# Substitutions in a nanobody modelled against an archaeal ArnR1-like protein

The target was an ArnR1-like winged helix-turn-helix domain-containing protein from Archaea.

Target sequence: MNNRRTQYEIYWEILTYCNTPRSITQIIQRCNLNSKIGQEHVDFLVLKGYLEKTLEKERFLFTTTSAAKGYVEIFMKLYLELFQNSPEFKL

Starting nanobody, numbered sequentially rather than by an antibody scheme: QLQLVESGGGLVQAGGSLRLSCTASGSTLIMGWFRQGPGKEREFVASILISLEITYYVDSVKGRFTISRDNAKNTLYLQMNSLKSEDTAVYYCAASRRGLGFLFPHWGKGTRVTVSS

Nothing was measured in the laboratory: all structures and all effects on binding were computed predictions.

## 1. S51->Y

The first candidate carried S51->Y. In the starting design, which served as the initial template, binder S51 hydrogen-bonded to the backbone of target T16 and, through its own backbone, to target N19. The substitution was predicted to be damaging. The candidate could not be placed reliably on the target, so its contacts were unknown, but a bulky ring may not have fitted where the small serine did.

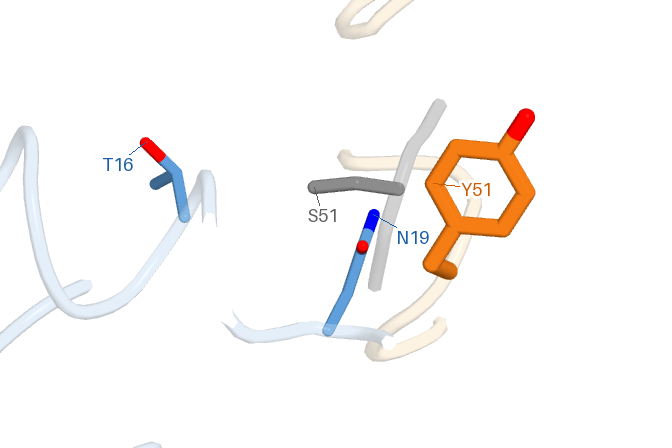
Binder S51->Y beside target T16 and N19, with the old side chain in gray, the new one in orange and target residues in blue. Only one of the repeated predictions is pictured each time, with dashes for its possible hydrogen bonds; the text goes by what most predictions agree on, which may be fewer bonds.

## 2. L52->F and F102->N

Binder L52 lay against target T16, N19 and V72, while binder F102 touched the target's terminal L91. With both replaced, predicted affinity increased, and this candidate became the template.

F52 kept the leucine's partners and added target T64, whereas N102 only grazed target E88. Binder Y56 gained a hydrogen bond to target E81, and binder R97 and R98 engaged target R30, although S51 lost its bond to target T16. The larger ring may have filled its site better, but neither substitution was examined alone.

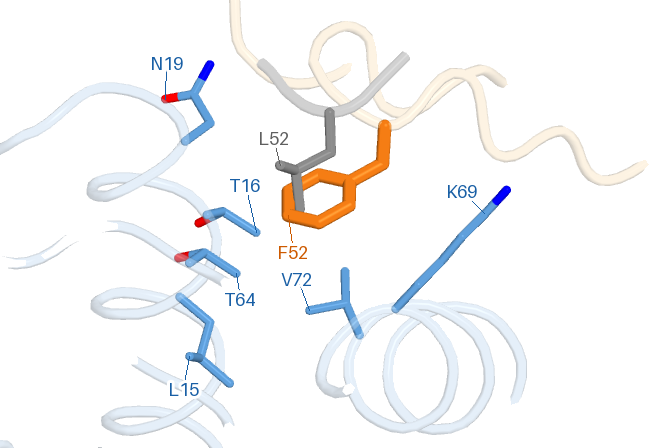
Binder L52->F among target L15, T16, N19, T64, K69 and V72.

## 3. L29->N

Binder L29 rested on W12, a helical residue of the target. The asparagine candidate was expected to be a stronger binder and was adopted as the template.

N29 formed a hydrogen bond to target T16, one helical turn from W12. Nearby, binder S51 gained contact with target T16 and a backbone hydrogen bond to target N19, and F52 took over from I54 in touching target K69. Pairing an amide with the threonine hydroxyl, a bond that leucine cannot make, probably helped to seat the neighboring binder loops.

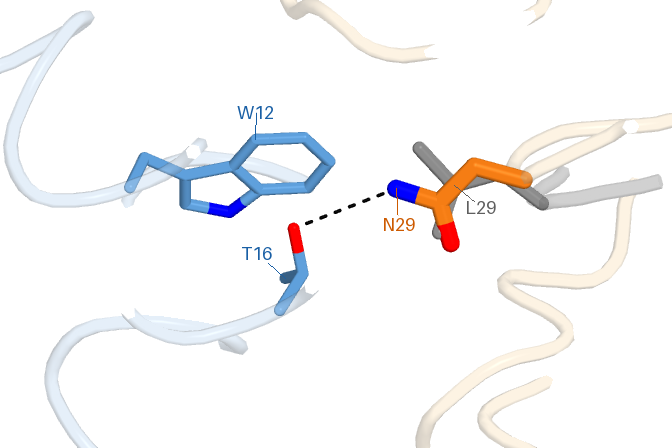
Binder L29->N with target W12 and T16.

## 4. T28->A, R97->K and G101->V

In the template, T28 had no persistent partner, the R97 backbone hydrogen-bonded to target R30, and G101 skimmed target E9, Y79 and the C-terminal tail. The three substitutions together were predicted to be neutral and were not retained.

A28 remained free of steady contacts, and K97 preserved both the positive charge and the backbone bond. V101 reached target R5 and E9, but this added contact brought no evident net gain.

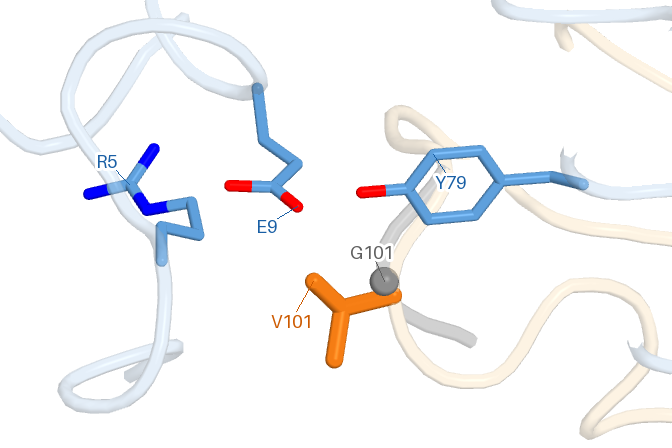
Binder G101->V with target R5, E9 and Y79.

## 5. F52->G and I54->N

Binder F52 sat among target T16, T64, K69 and V72, and binder I54 leaned on target E73. Predicted affinity decreased sharply when they were replaced, and the template was kept.

No dependable model of the complex emerged. Removing the ring while making its neighbor polar probably stripped nonpolar cover from the target helix bearing V72, and glycine may also have loosened the binder loop.

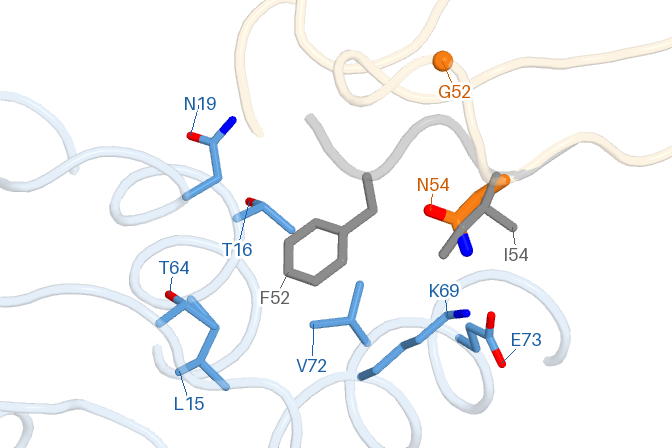
Binder F52->G and I54->N, superimposed on the template's pose, near target T16, T64, K69, V72 and E73.

## 6. S51->Q

Binder S51 touched target T16 and N19, with a backbone hydrogen bond to the latter. Glutamine here was disfavored by the calculation, and serine was retained.

Q51 still touched and hydrogen-bonded to target N19 but no longer contacted T16, while binder I54 gained target M76. Together with the tyrosine result, this suggested that the site suited a small residue and that hydrogen-bonding ability alone was not enough.

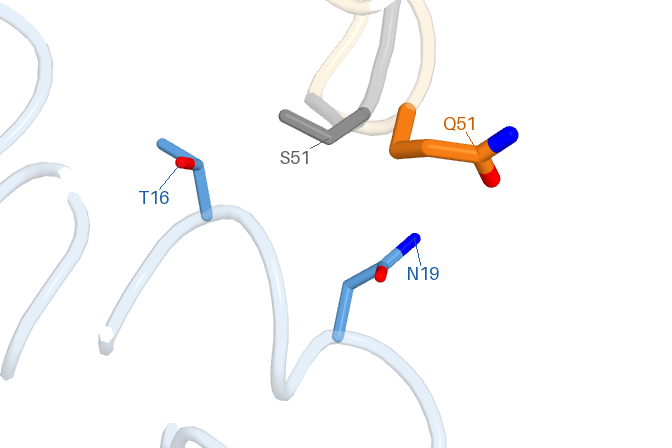
Binder S51->Q with target T16 and N19.

## 7. R97->N and F104->L

Binder R97 held target R30 through a backbone hydrogen bond, and binder F104 lay against target L80 and P87. The pair of substitutions was predicted to be strongly deleterious and was discarded.

N97 kept the backbone bond, but L104 made no lasting contact. Binder L103 also lost target Y79 and L80, and binder N102 lost target K90. The pattern suggested that the F104 ring supported this stretch of the binder, although a contribution from R97->N could not be excluded.

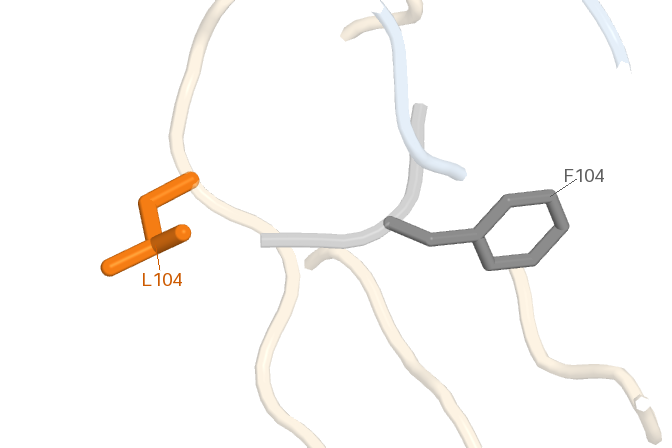
Binder F104->L, with the old binder superimposed on the new pose and no target residue near enough to be drawn.

## 8. L100->D and L103->I

Both binder leucines occupied a hydrophobic surface: L100 touched target W12, F75, M76 and Y79, and L103 touched target M76, Y79 and L80. This candidate was expected to be a much weaker binder, so the template stood.

Its position on the target could not be established. Burying a carboxylate among aromatic and methionine side chains is costly, which made L100->D the likelier cause, though the different branching of I103 may have added to the penalty.

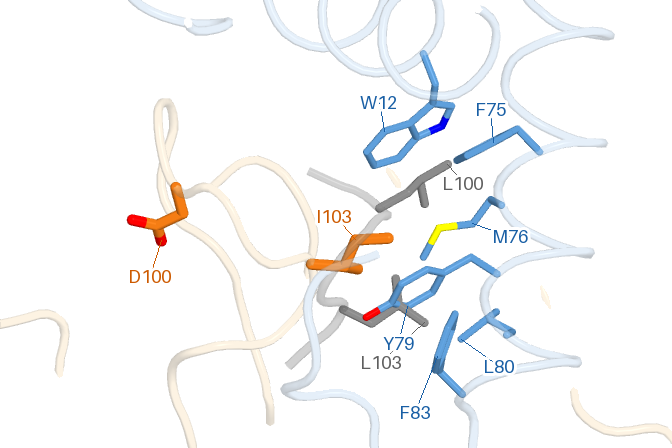
Binder L100->D and L103->I with target W12, F75, M76, Y79, L80 and F83.

## 9. Y56->A

Binder Y56 lay across target K77 and L80. Truncation to alanine was predicted to be tolerated, with little change either way, and was not carried forward.

A56 scarcely reached target L80, and binder N102 lost its contact with target K90. Despite its size and its place at the interface, the tyrosine ring apparently contributed little on balance.

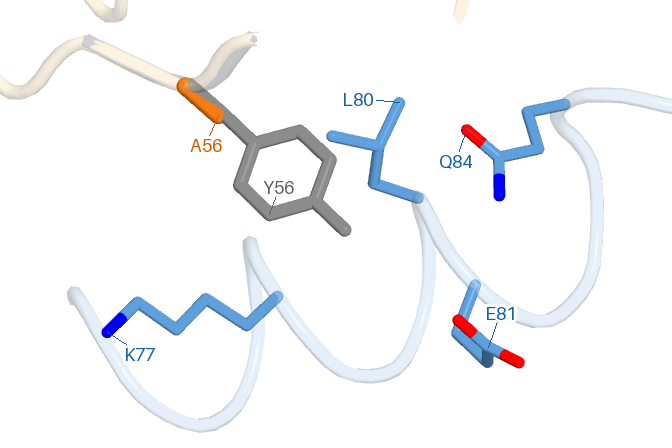
Binder Y56->A with target K77, L80, E81 and Q84.

## 10. I30->Y and S51->T

Binder I30 contacted target W12 and M76, and binder S51 contacted target T16 and N19. Predicted affinity decreased with these substitutions, and neither was kept.

Y30 retained only target M76, and T51 touched target N19 without the backbone hydrogen bond. Binder F52 lost target V72 and F104 lost target L80, while I54 gained target K69. The added bulk may have displaced the binder. This fitted the earlier results at position 51, but the two effects were not separated.

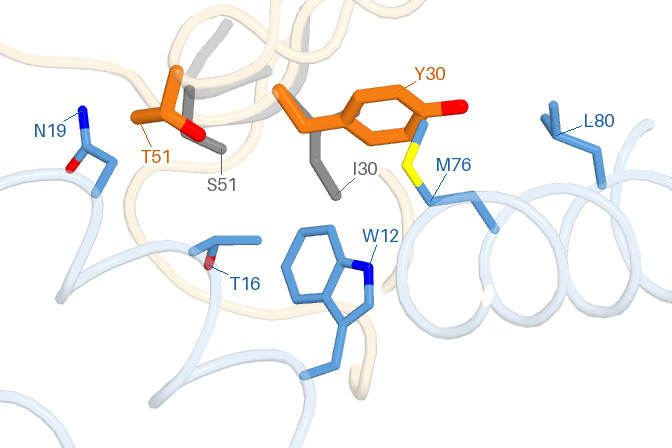
Binder I30->Y and S51->T with target W12, T16, N19, M76 and L80.

## 11. L49->Q and R97->E

Binder L49 touched target W12 and T16, and the backbone of binder R97 bonded to target R30. The combination was predicted to be advantageous and became the template.

Q49 spanned target W12, V72 and M76, and E97 kept the backbone bond. Binder N29, F52 and I54 gained target W12, A68 and K69, respectively. In exchange, binder S51 and F52 left target T16, and S51 lost its bond to target N19. Glutamine may have bridged the two target helices better, and the charge reversal may have eased repulsion near target R30, although no salt bridge to it appeared. Either substitution could have been responsible.

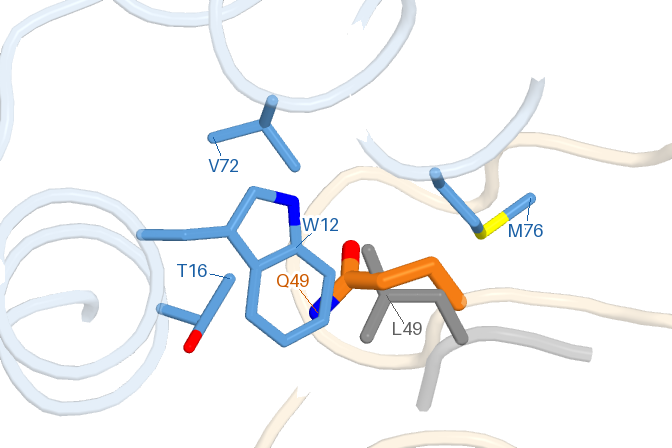
Binder L49->Q with target W12, T16, V72 and M76.

## 12. N29->L, Q49->L and F52->M

Binder N29 touched target W12 and hydrogen-bonded to T16. Binder Q49 spanned target W12, V72 and M76, and F52 nestled among target T64, A68, K69 and V72. The calculation strongly disfavored replacing all three, and the template was unchanged.

L29 kept target W12 without the hydrogen bond, L49 returned to target W12 and T16, and M52 held only target K69 and V72. Binder I54 and L100 both lost target M76, and F34 lost target P87. The loss of a polar anchor together with thinner packing was a plausible explanation.

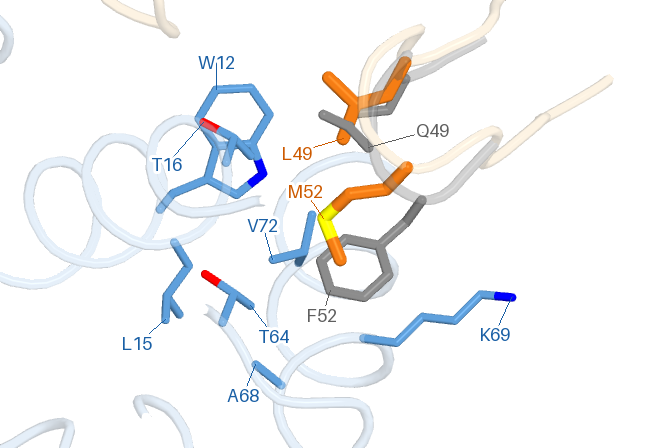
Binder Q49->L and F52->M with target W12, T16, T64, A68, K69 and V72.

## 13. Q49->S, G99->A and L100->D

Binder Q49 contacted target W12, V72 and M76, G99 brushed target W12 and E13, and L100 sat against target W12, F75, M76 and Y79. These substitutions were predicted to be severely damaging and were dropped.

The model gave no trustworthy arrangement of the complex. As in candidate 8, which shared L100->D, a charge on this hydrophobic surface was the probable cause, although neither candidate isolated it.

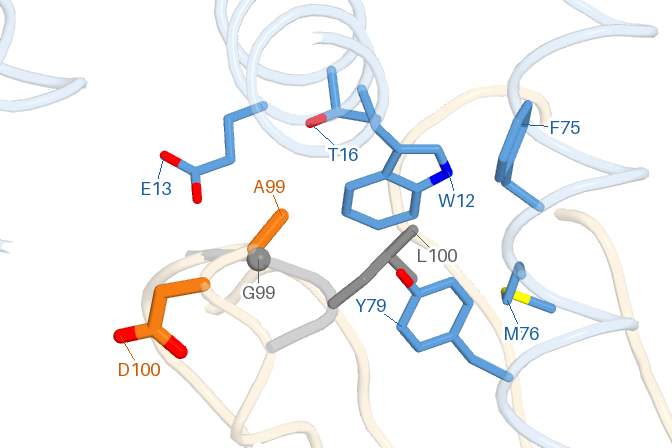
Binder G99->A and L100->D, superimposed on the template's pose, near target W12, E13, F75, M76 and Y79.

## 14. I30->T, S47->I and F52->W

Binder I30 touched target W12, S47 lay at the fringe of target M76 and L80, and F52 contacted target T64, A68, K69 and V72. The resulting candidate was expected to be a weaker binder and was set aside.

I47 engaged target M76 and L80, and binder E41 formed a salt bridge with target K90. However, T30 hardly met target W12, and W52 lacked the contact with target A68. Binder N29, F34 and F44 also lost target W12, P87 and L80, respectively. The larger side chains may have been accommodated at the expense of existing packing.

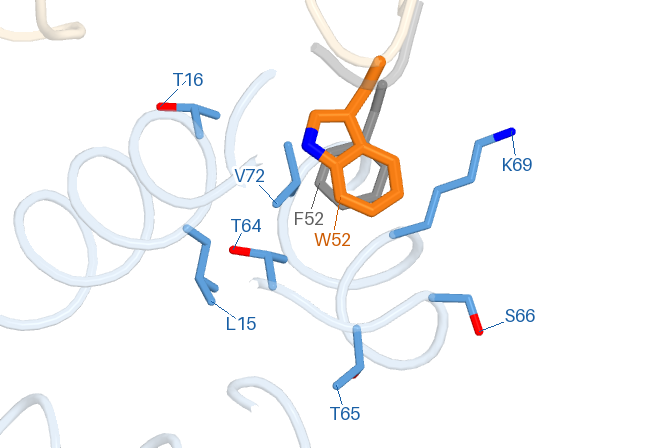
Binder F52->W with target L15, T16, T64, T65, S66, K69 and V72.

## 15. I30->M and I50->V

Binder I30 rested on target W12, whereas binder I50 had no consistent target contact. Predicted affinity was essentially unchanged, and the template was retained.

M30 touched target M76 instead of W12, V50 stayed out of contact, and binder L100 lost target M76. One nonpolar contact seemed to have been traded for another of similar value.

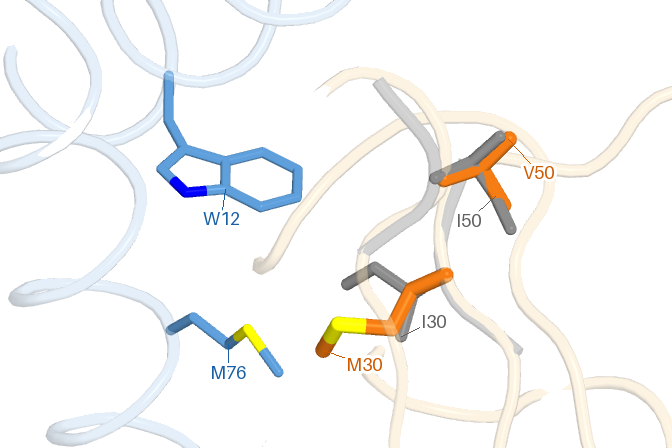
Binder I30->M and I50->V with target W12 and M76.

## 16. N29->L, Q49->L and G101->V

Binder N29 engaged target W12 and T16, Q49 engaged target W12, V72 and M76, and G101 lightly touched target F89 and K90. A large decrease in predicted affinity followed, and the substitutions were not adopted.

L29 again lacked the hydrogen bond to target T16, and L49 lost target V72. Binder F52 exchanged target A68 for T16, I54 lost target M76, and V101 reached target R5 and K90. Because G101->V had been part of the neutral candidate 4, the two leucines shared with candidate 12 were the more likely cause.

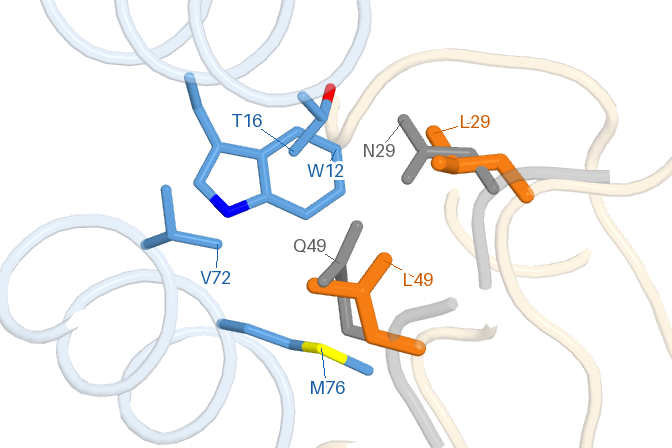
Binder N29->L and Q49->L with target W12, T16, V72 and M76.

## 17. N29->L and F104->Y

Binder N29 touched target W12 and hydrogen-bonded to T16, while binder F104 contacted target L80 and P87. This pair of substitutions was predicted to be highly deleterious, leaving the template in place.

L29 touched target T16 without bonding to it, and Y104 made only marginal contact with target L80. Binder Q49 lost target W12, and L100 lost target M76. Every candidate that restored L29 fared much worse, which pointed to the value of the asparagine, but the tyrosine hydroxyl may also have been ill suited to a nonpolar site.

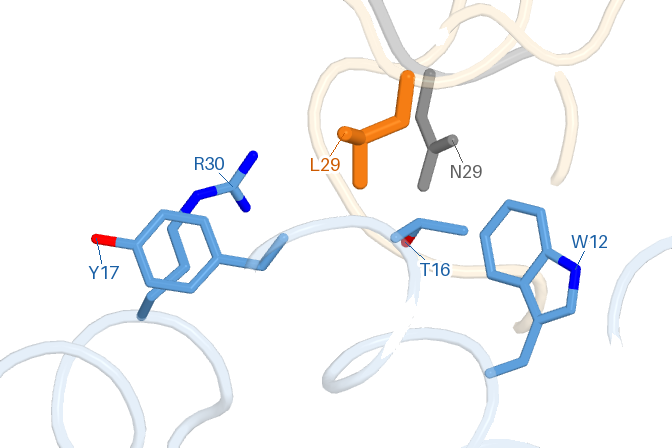
Binder N29->L with target W12, T16, Y17 and R30.

## 18. I30->M, E53->G and N102->Q

Binder I30 touched target W12, E53 had no stable partner, and N102 lay against target K90. Together the substitutions were predicted to be beneficial, and all were carried forward.

Q102 contacted target E88 and K90 and hydrogen-bonded to the E88 backbone. Main-chain hydrogen bonds formed between binder G101 and target L91 and between binder L103 and target P87, and L103 also gained target F83. M30 moved to target M76, which L100 lost, and G53 made no steady contact. Since I30->M had been part of the neutral candidate 15, the longer reach of glutamine plausibly helped by securing the target's tail, although an indirect effect of G53 remained possible.

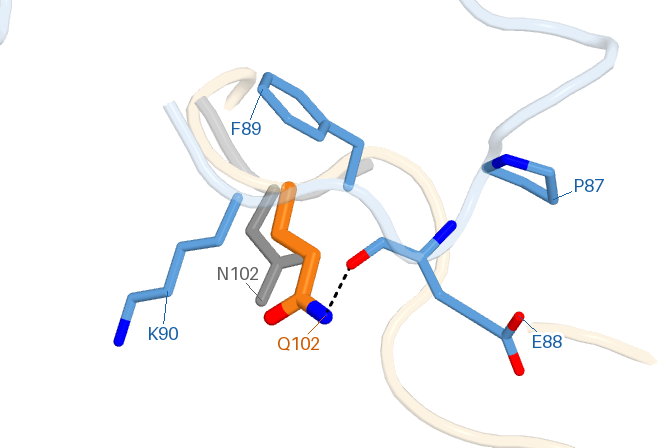
Binder N102->Q with target P87, E88, F89 and K90.

## Final design and the target's predicted preferences

Candidate 18 was the best design overall. Its interface was modelled with confidence, and it was expected to be a far stronger binder than the starting nanobody. It carried L29->N, I30->M, L49->Q, L52->F, E53->G, R97->E and F102->Q.

Final sequence: QLQLVESGGGLVQAGGSLRLSCTASGSTNMMGWFRQGPGKEREFVASIQISFGITYYVDSVKGRFTISRDNAKNTLYLQMNSLKSEDTAVYYCAASERGLGQLFPHWGKGTRVTVSS

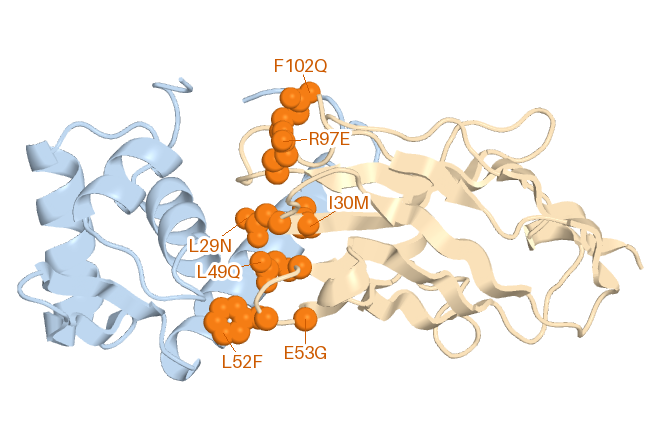
The final complex, with the target in pale blue, the binder in pale orange and side chains that differ from the start as orange spheres.

The predictions favored hydrophobic cover for the target's helices. Binder L100, L103 and F104 lay over target W12, F75, Y79, L80, F83 and the adjoining P87, and phenylalanine at binder position 52 filled the site formed by target T64, A68, K69 and V72. Around these anchors, the favored designs carried amides: N29 bonded to target T16, Q49 spanned target W12, V72 and M76, and Q102 joined its neighbors' backbones in holding the target's tail. Of these gains, only that of N29 was isolated. Position 51 did best as a small serine beside target N19. Position 56 tolerated alanine, and position 97 kept its backbone bond to target R30 with every side chain tried.

The calculations argued against enlarging binder S51, returning leucine to positions 29 and 49, placing aspartate at position 100, and replacing the phenylalanine at 52 or 104, though most of this evidence came from combined substitutions. Extra contacts elsewhere did not raise predicted affinity when these anchors were disturbed.